# Nanobody design against a Pseudomonas DUF3077 domain-containing protein

Target, a DUF3077 domain-containing protein from Pseudomonas: MTTDHDLKTVGKTLFGRYDAENIPLFSVSAGVSIEEALEHASCLMGCVRELTLVDSMGDEADVRVWSAHYLGEMAKAIIDDVTIGLKHSRTRP

Starting nanobody (numbered sequentially, not by an antibody scheme): DVQLVESGGGLVQAGGSLRLSCAASGFNYIDLFSYWGRQAPGKGREWVSGIIPANGATAYASSVKGRFTISRDNAKNTLYLQMNNLKPEDTALYYCVKYVAIRDPVTGRLQHGVYWGQGTQVTVSS

Modelled complex:
């Protein structure tokens, strides 16, 4: 049975589809421990949480939405890639 | 800990240019999102420009689009703002803000952090 610290990102999650052809520009890097990858995703979501807080002084909501979108996309991609790797570990003999 | 020090401000005539720098001290952090803000006397803070290092995406406030350019030098760990065709209404204290992932040296866990510079004054005369 594989322990969680032995598992790595698999590098199969694509994201960054910003043009009319919907071609992904980025992928999650393969070979990162799932602990490290999930800590990074947690940091990204921590930033998203802070950026989406409502503040009436001096703000521009468009930059908060803009940044939260990309940071959230990266966090989701990491979590999806970890999930693929976990499913693969359960199906290997 | 991360410290941000802005430089490059000063007095400039309308139509002129300045290049602001935000040098980040500290080691073992990952820059997740950075931006420049400004505050004119007696006014609230205004967002100017932001960059996401991982994908290179940039955004600009409508008042500066086409005149200002944000960039990074990864090797020097420095954020820049190139300001061209400056106008008197650009007069403000300019500051940088960084959202980072930084490793806690005691626990070893990666945590997010937000850091602010003290700012550099830009004054544009007519």
């Amino acid at each position: 049975m594989t322990t969680d610290h032995d598992l790595k990102t698999v590098g199969k999650t694509l994201f960054g589809r910003y043009d009319a052809e919907n071609i992904p520009l980025f992928s999650v890097s393969a070979g990162v421990s799932i602990e490290e990858a999930l800590e990074h995703a947690s940091c990204l979501m921590g930033c998203v949480r802070e950026l989406t807080l409502v503040d009436s002084m001096g703000d521009e909501a468009d930059v908060r939405v803009w940044s939260a979108h990309y940071l959230g996309e990266m966090a989701k991609a990491i979590i999806d890639d970890v999930t693929i790797g976990l499913k693969h570990s359960r199906t290997r003999p | 800990d991360v410290q941000l020090v802005e430089s490059g401000g000063g007095l400039v005539q309308a139509g002129g240019s300045l290049r602001l720098s935000c040098a980040a001290s500290g080691f073992n952090y990952i820059d997740l999102f950075s931006y420049w803000g400004r505050q004119a006397p007696g006014k609230g803070r205004e967002w100017v420009s932001g960059i996401i290092p991982a994908n290179g995406a940039t955004a600009y406030a409508s008042s500066v689009k086409g005149r200002f350019t944000i960039s990074r030098d990864n090797a020097k760990n420095t954020l820049y703002l190139q300001m061209n065709n400056l106008k008197p209404e650009d007069t403000a204290l300019y500051y940088c803000v960084k959202y980072v992932a930084i490793r806690d040296p005691v626990t070893g866990r990666l945590q997010h952090g937000v850091y602010w510079g003290q700012g550099t004054q830009v004054t544009v005369s007519s």

All structures and binding effects here are computed rather than measured, and they may be mistaken.

## 1. His112→Leu

His112→Leu, in CDR3, leaves the ranking about where it was. The histidine lies against target Cys43, Gly46 and Cys47 and hydrogen-bonds to target Glu50, while leucine keeps only Gly46. Binder Leu32 picks up target Cys47 as other contacts shift, which may offset the loss. The starting design remains the baseline.

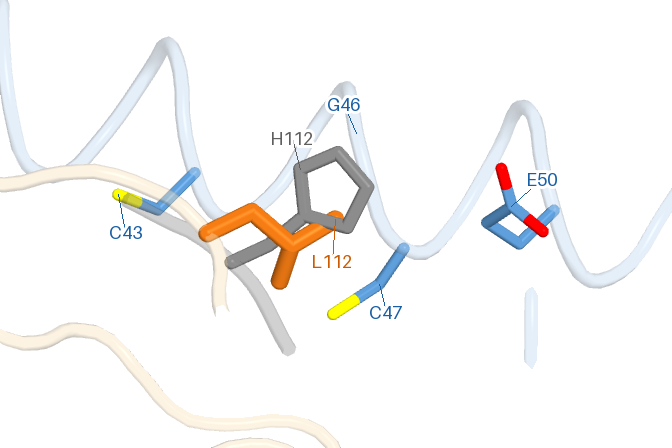
His112→Leu, with the old side chain gray, the new one orange, and target Cys43, Gly46, Cys47 and Glu50 blue. The close-ups each come from a single predicted structure, whose polar contacts are dashed; the discussion ignores those that don't recur across predictions.

## 2. Phe33→Trp and Ile51→Pro

With Phe33→Trp in CDR1 and Ile51→Pro in CDR2, the mutant ranks far lower and has no reliable pose. In the baseline, Phe33 rests on target Leu51, Trp66 and Ser67, and binder Ile51 only grazes Trp66. Tryptophan could crowd this helical surface, or proline could distort the strand leading into CDR2. Neither is kept.

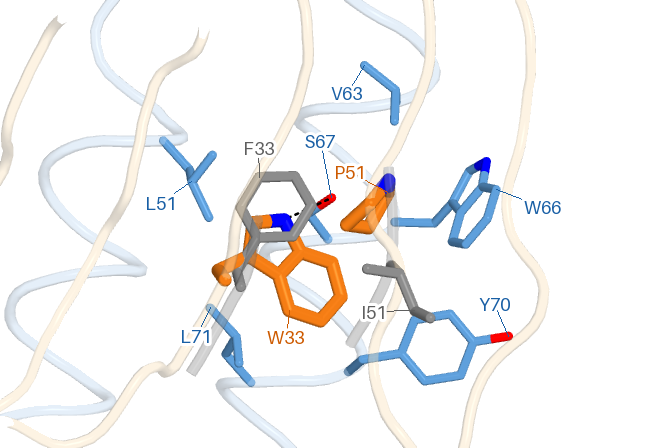
Phe33→Trp and Ile51→Pro, with target Leu51, Trp66, Ser67 and Leu71.

## 3. Ile30→Glu, Ala57→Tyr and His112→Leu

Together, Ile30→Glu, Ala57→Tyr and His112→Leu are predicted to strengthen binding. In CDR1, Glu30 hydrogen-bonds to target His40, where isoleucine only made nonpolar contact. In CDR2, Tyr57 keeps the alanine's contacts with target Trp66 and Tyr70, adds Ser67, and hydrogen-bonds to the backbone of target Asp62. Leu112 sits on target Cys43 and Gly46, without the histidine's bond to Glu50.

Leu112 was neutral alone, so the gain probably involves one or both of the other mutations. All three enter the new baseline.

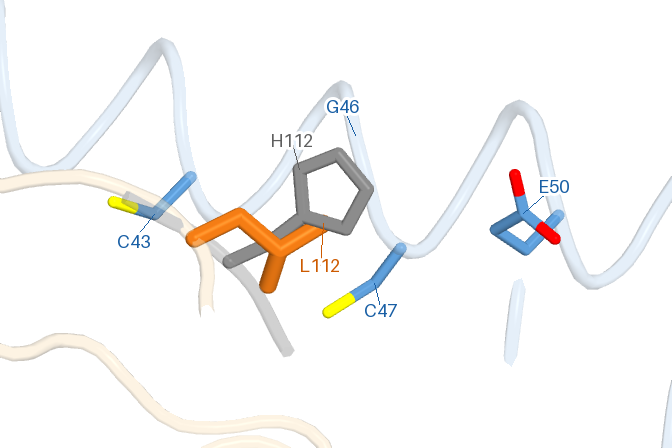
His112→Leu, one of this mutant's three mutations, with target Cys43, Gly46, Cys47 and Glu50.

## 4. Tyr57→Asn

The modelled interaction gets weaker with Tyr57→Asn. Asparagine still touches target Tyr70 but gives up Trp66, Ser67 and the hydrogen bond to Asp62. A short amide seems unable to span this stretch of helix as the tyrosine ring and hydroxyl do. Tyr57 stays.

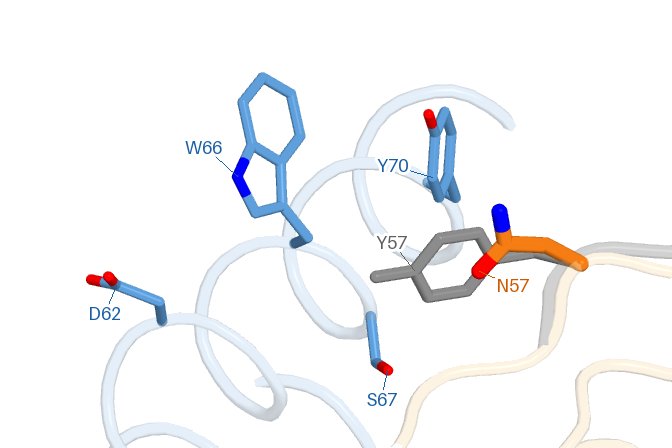
Tyr57→Asn, with target Asp62, Trp66, Ser67 and Tyr70.

## 5. Phe33→Leu, Ala54→Gly and Tyr99→Phe

Combining Phe33→Leu, Ala54→Gly and Tyr99→Phe makes no real difference to the score. Leu33 holds target Leu51 and Leu71 but loses Ser67. Gly54 in CDR2 only brushes target Met74, which alanine leaned on, and Phe99 in CDR3 keeps target Cys47 and Glu50.

Most of the nonpolar contact survives, which may explain the tolerance, even though binder Tyr57 loses its hydrogen bond. The baseline is unchanged.

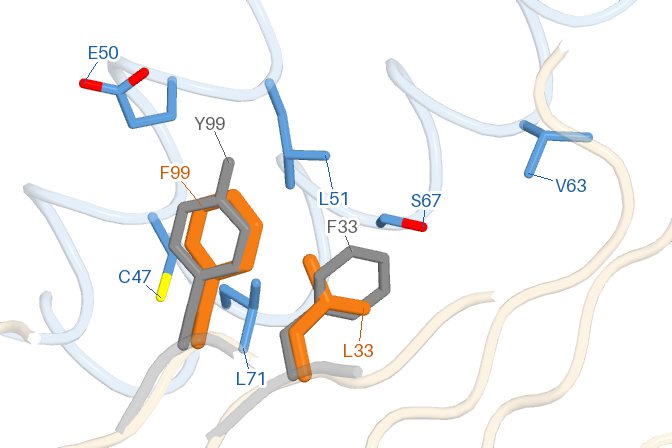
Phe33→Leu and Tyr99→Phe, with target Cys47, Glu50, Leu51, Ser67 and Leu71.

## 6. Gln111→Met

The Gln111→Met mutant ranks level with the baseline. Either side chain at this CDR3 position makes only glancing contact with target Cys43, so a more hydrophobic one appears to have little to bury against. Gln111 is retained.

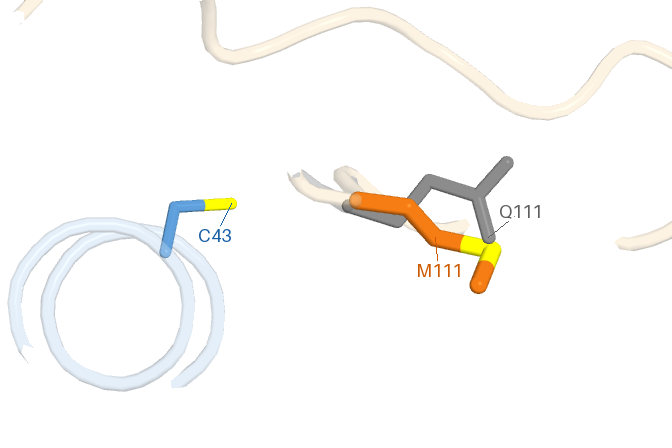
Gln111→Met, with target Cys43.

## 7. Gly50→Ser, Ile52→Thr and Arg109→Lys

The mutant carrying Gly50→Ser, Ile52→Thr and Arg109→Lys is inferior by the score. Binder Ser50 gains a hydrogen bond to target Ser67, where glycine scarcely reached the target. However, Ile52 in CDR2 fitted against target Ser67, Tyr70 and Leu71, and the smaller, more polar threonine only skims Leu71 and Met74. In CDR3, Lys109 largely loses the arginine's contact with target Glu39.

The lost packing plausibly outweighs the new bond, though the individual effects cannot be separated. None is carried forward.

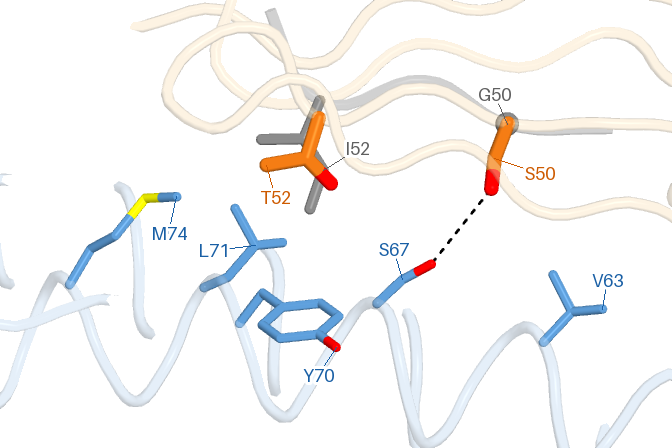
Ile52→Thr and Gly50→Ser, with target Val63, Ser67, Tyr70, Leu71 and Met74.

## 8. Leu112→Val

Leu112→Val is predicted to weaken binding sharply. The shorter valine keeps target Cys43 but no longer reaches Gly46. Elsewhere, binder Leu32 leaves target Leu44, binder Trp47 and Tyr57 lose hydrogen bonds, and binder Glu46 comes close to the like-charged target Glu60. The local change alone hardly explains so large a drop. Leu112 stays.

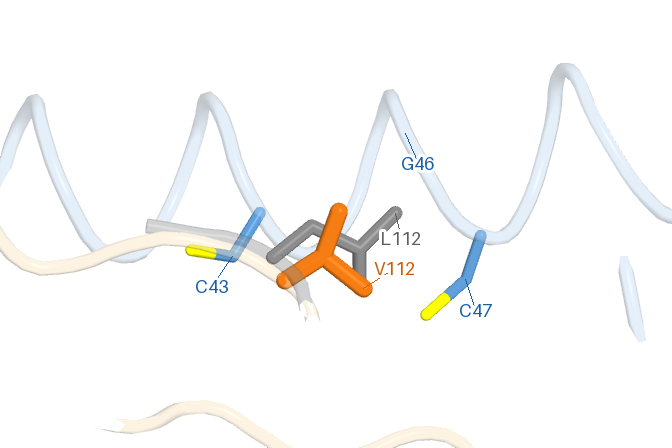
Leu112→Val, with target Cys43, Gly46 and Cys47.

## 9. Tyr57→Leu and Tyr99→Leu

The pair Tyr57→Leu and Tyr99→Leu ranks lower. Leu57 touches target Tyr18 and Tyr70 but drops Trp66, Ser67 and the bond to Asp62. Leu99 preserves the contacts with target Cys47 and Glu50. That pattern points toward position 57, as with asparagine, although losing the ring at 99 may also matter. The baseline keeps both tyrosines.

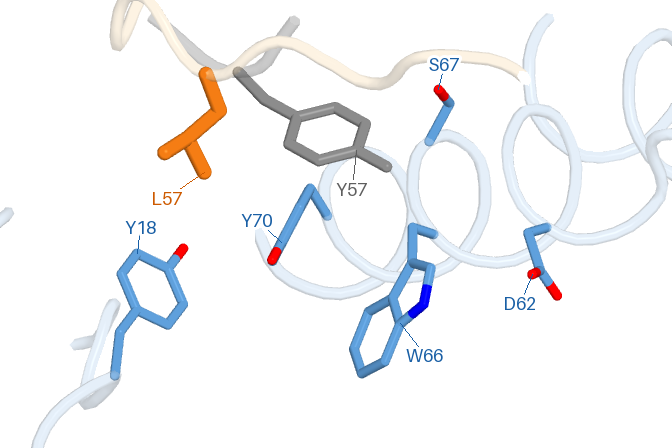
Tyr57→Leu, with target Tyr18, Asp62, Trp66, Ser67 and Tyr70.

## 10. Leu32→Gly, Tyr99→Pro and Arg103→Tyr

With Leu32→Gly, Tyr99→Pro and Arg103→Tyr, the ranking falls steeply and the binder cannot be placed with confidence. All three original residues meet one target helix: Leu32 at Cys43, Leu44 and Cys47, Tyr99 at Cys47 and Glu50, and Arg103 through salt bridges to Glu36 and Glu39.

Glycine removes a hydrophobic side chain, proline constrains the base of CDR3, and tyrosine removes a positive charge. Any of these could be responsible, and all are discarded.

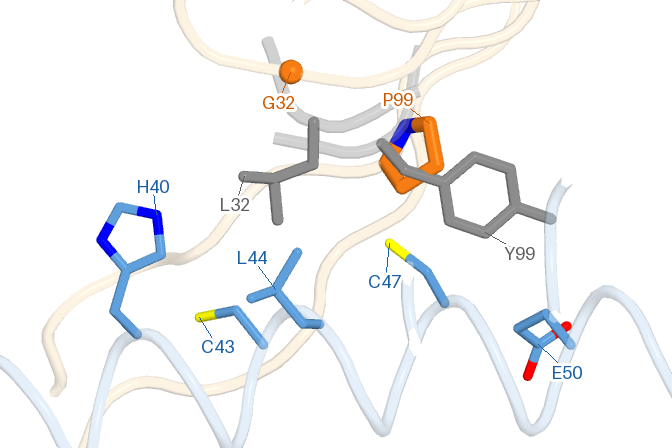
Leu32→Gly and Tyr99→Pro, laid onto the earlier design's pose, with target Cys43, Leu44, Cys47 and Glu50.

## 11. Phe33→Asn, Asn55→Asp and Leu112→Phe

Phe33→Asn, Asn55→Asp and Leu112→Phe give a mutant that is far inferior by the score, with no dependable model of the complex. Asn33 would put a polar group against target Leu51 and Leu71. Asp55 in CDR2 would bring a charge beside target Phe26 and Met74, where asparagine hydrogen-bonds to Tyr18. Phe112 might be too bulky over target Cys43 and Gly46. These remain untested explanations, and the baseline stands.

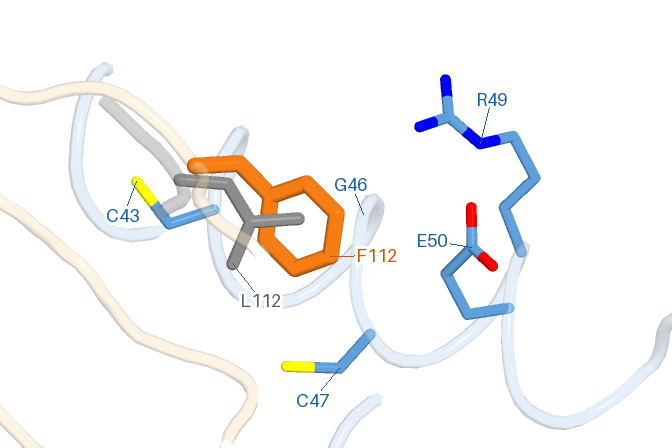
Leu112→Phe, with target Cys43, Gly46, Cys47, Arg49 and Glu50.

## 12. Leu110→Pro and Leu112→Ile

Making Leu110→Pro and Leu112→Ile in CDR3 lowers the ranking greatly and leaves the binding mode uncertain. Leu110 lies along target Glu39 and His40 and makes a backbone hydrogen bond to Glu39, which proline, lacking an amide hydrogen, could disrupt. Isoleucine branches nearer the backbone than leucine and may sit differently on target Cys43 and Gly46. Both leucines remain.

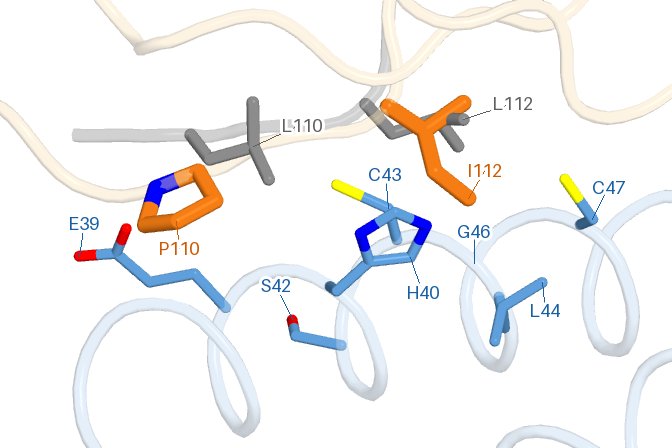
Leu112→Ile and Leu110→Pro, laid onto the earlier design's pose, with target Glu39, His40, Cys43 and Gly46.

## 13. Tyr99→Phe

On its own, Tyr99→Phe leaves predicted binding essentially unchanged. Phenylalanine covers target Cys47 and Glu50 just as tyrosine does, suggesting that the hydroxyl adds little. The baseline keeps Tyr99.

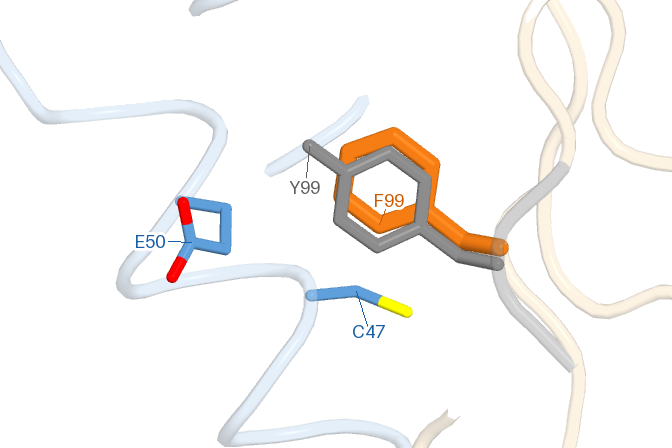
Tyr99→Phe, with target Cys47 and Glu50.

## 14. Asn55→Ile

The modelled interaction gets stronger with Asn55→Ile. Isoleucine gives up the hydrogen bond to target Tyr18 and the contact with Met74, keeps Phe26, and gains Tyr70, which binder Ile52 no longer touches. A hydrophobic side chain probably suits the space between these aromatic rings better than an amide, which is costly to strip of water. Ile55 joins the baseline.

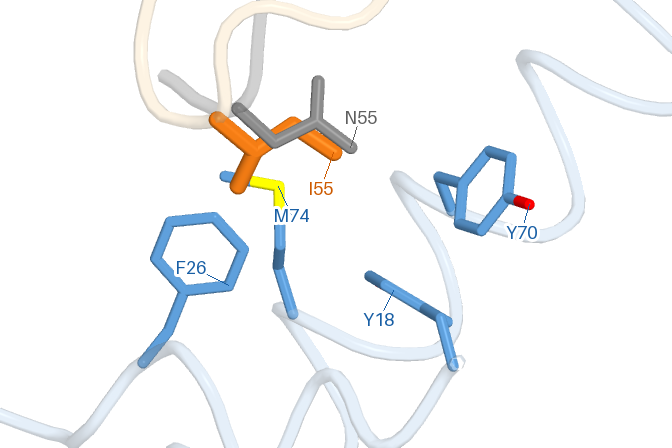
Asn55→Ile, with target Tyr18, Phe26, Tyr70 and Met74.

## 15. Ala101→Ile and Val114→Lys

The CDR3 pair Ala101→Ile and Val114→Lys is superior by the score. Alanine touched only target Cys43, whereas Ile101 also reaches His40, a contact that binder Leu110 now loses. Val114 had no consistent partner, but Lys114 forms a salt bridge with target Glu50.

Fuller packing and a complementary charge are both plausible contributors, and neither is tested alone. Both pass into the baseline.

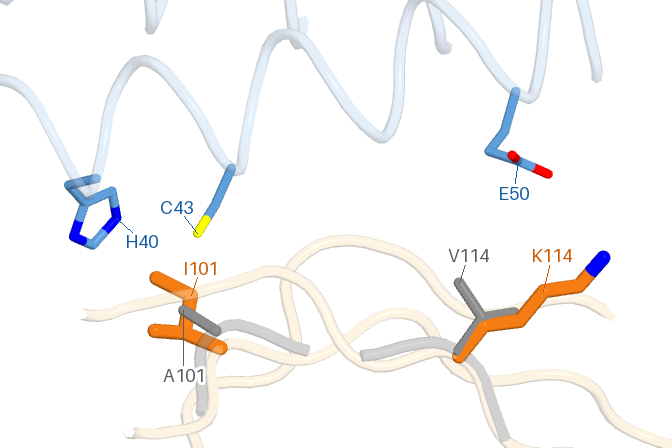
Ala101→Ile and Val114→Lys, with target His40, Cys43 and Glu50.

## 16. Tyr57→Asp

Tyr57→Asp ranks below the updated baseline. Aspartate hydrogen-bonds to target Trp66 but loses the ring's packing on Trp66, Ser67 and Tyr70 and the bond to Asp62. Binder Phe33 and Ile52 gain contacts with Trp66, apparently without making up the difference. As with asparagine and leucine, the replacement seems to cover too little of the helix, so Tyr57 stays.

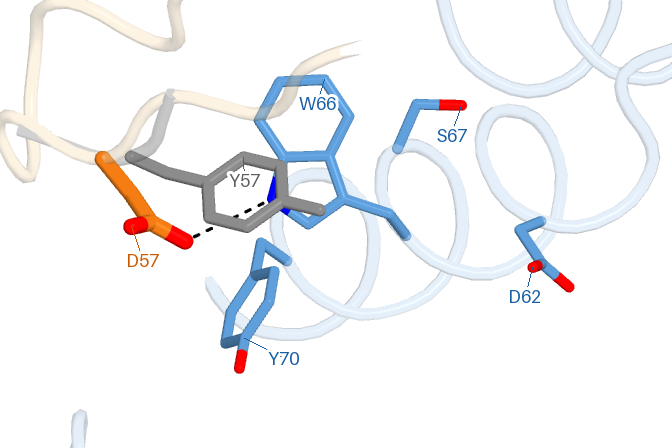
Tyr57→Asp, with target Asp62, Trp66, Ser67 and Tyr70.

## 17. Tyr99→Ser

Tyr99→Ser is predicted to weaken binding. Serine hardly reaches target Cys47 and Glu50, and binder Trp47 loses its contacts with target Leu51 and Arg64. Since phenylalanine is tolerated, this position probably needs bulk more than a hydroxyl. The mutation is dropped.

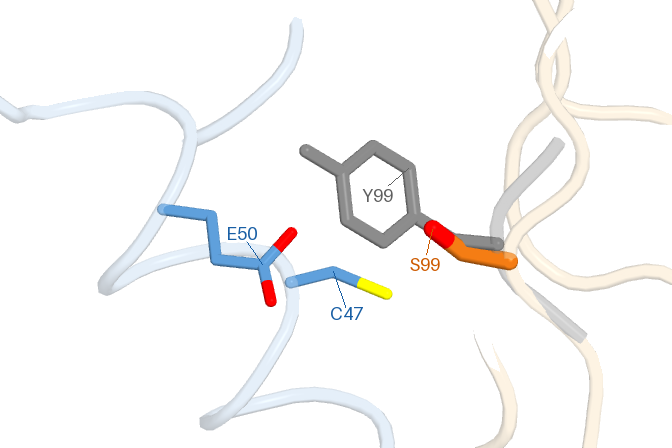
Tyr99→Ser, with target Cys47 and Glu50.

## 18. Leu112→Val

Applied to the present baseline, Leu112→Val ranks about the same as its parent. Valine keeps target Cys43 and loses Gly46 and Cys47, but the wider losses seen in mutant 8 do not recur. Ile55, Ile101 and Lys114, added since then, may make the binder less dependent on this position, though the local contacts do not explain the difference. Leu112 is retained.

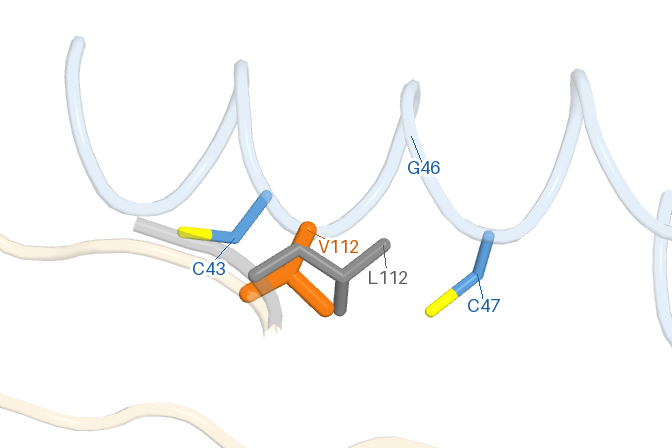
Leu112→Val, with target Cys43, Gly46 and Cys47.

## 19. Leu110→Arg and Leu112→Ser

The modelled interaction becomes much weaker with Leu110→Arg and Leu112→Ser. Despite its charge, Arg110 only brushes target Glu36, Glu39 and His40, and the leucine's packing and backbone bond to Glu39 are gone. Ser112 keeps only target Cys43.

Valine has just tolerated the same reduction in contacts, so the cause may be position 110, the polarity of serine, or both. Neither mutation is kept.

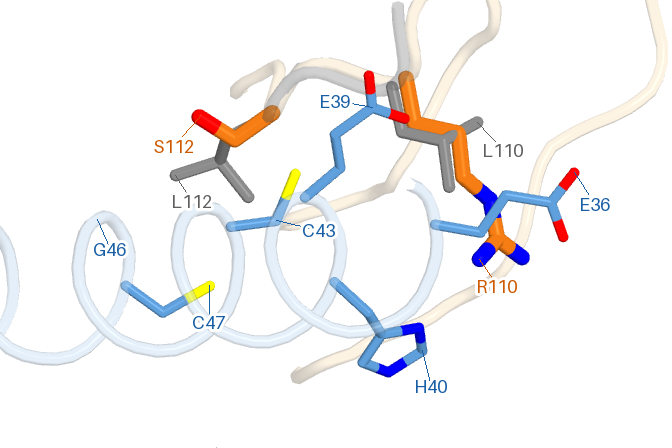
Leu110→Arg and Leu112→Ser, with target Glu36, Glu39, His40, Cys43, Gly46 and Cys47.

## The resulting design

The best design is mutant 15, which carries Ile30→Glu, Asn55→Ile, Ala57→Tyr, Ala101→Ile, His112→Leu and Val114→Lys. It ranks far higher than the start, and its interface is predicted with confidence.

Its sequence: DVQLVESGGGLVQAGGSLRLSCAASGFNYEDLFSYWGRQAPGKGREWVSGIIPAIGYTAYASSVKGRFTISRDNAKNTLYLQMNNLKPEDTALYYCVKYVIIRDPVTGRLQLGKYWGQGTQVTVSS

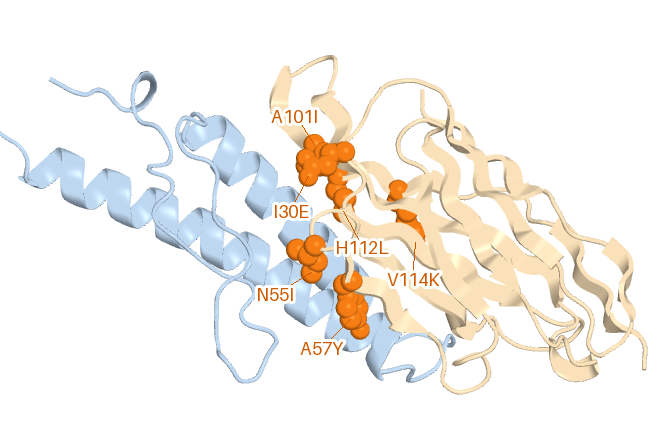
The whole final complex, with the target pale blue, the binder pale orange, and side chains that differ from the start as orange spheres.

## What the target wants from a binder

Along the target helix from Glu36 to Leu51, the predictions favor a hydrophobic center with positive charges at either end. Binder Leu32, Ile101 and Leu112 gather around target Cys43, and an aromatic ring at binder position 99, tyrosine or phenylalanine, covers Cys47 and Glu50. Binder Arg103, Arg109 and Lys114 pair with target Glu36, Glu39 and Glu50 respectively, while binder Leu110 holds Glu39 through packing and a backbone hydrogen bond.

On the helix from target Asp62 to Met74, the clearest preference is for tyrosine at binder position 57. Around it, the models favor nonpolar side chains: Phe33 and Ile52 against target Leu71, and Ile55 between target Phe26 and Tyr70. Framework Trp47 extends the interface across target Leu51, Met57, Glu60, Val63 and Arg64. Binder position 111 appears peripheral, and Glu30 is not among the final design's contacts.

The predictions argue against small polar residues at binder positions 57 and 99, and against trading broad packing for a lone hydrogen bond. Valine at 112 is risky because its effect depends on the rest of the design. Every mutant that introduces a proline or replaces Leu110 ranks far lower, although each also carries other mutations.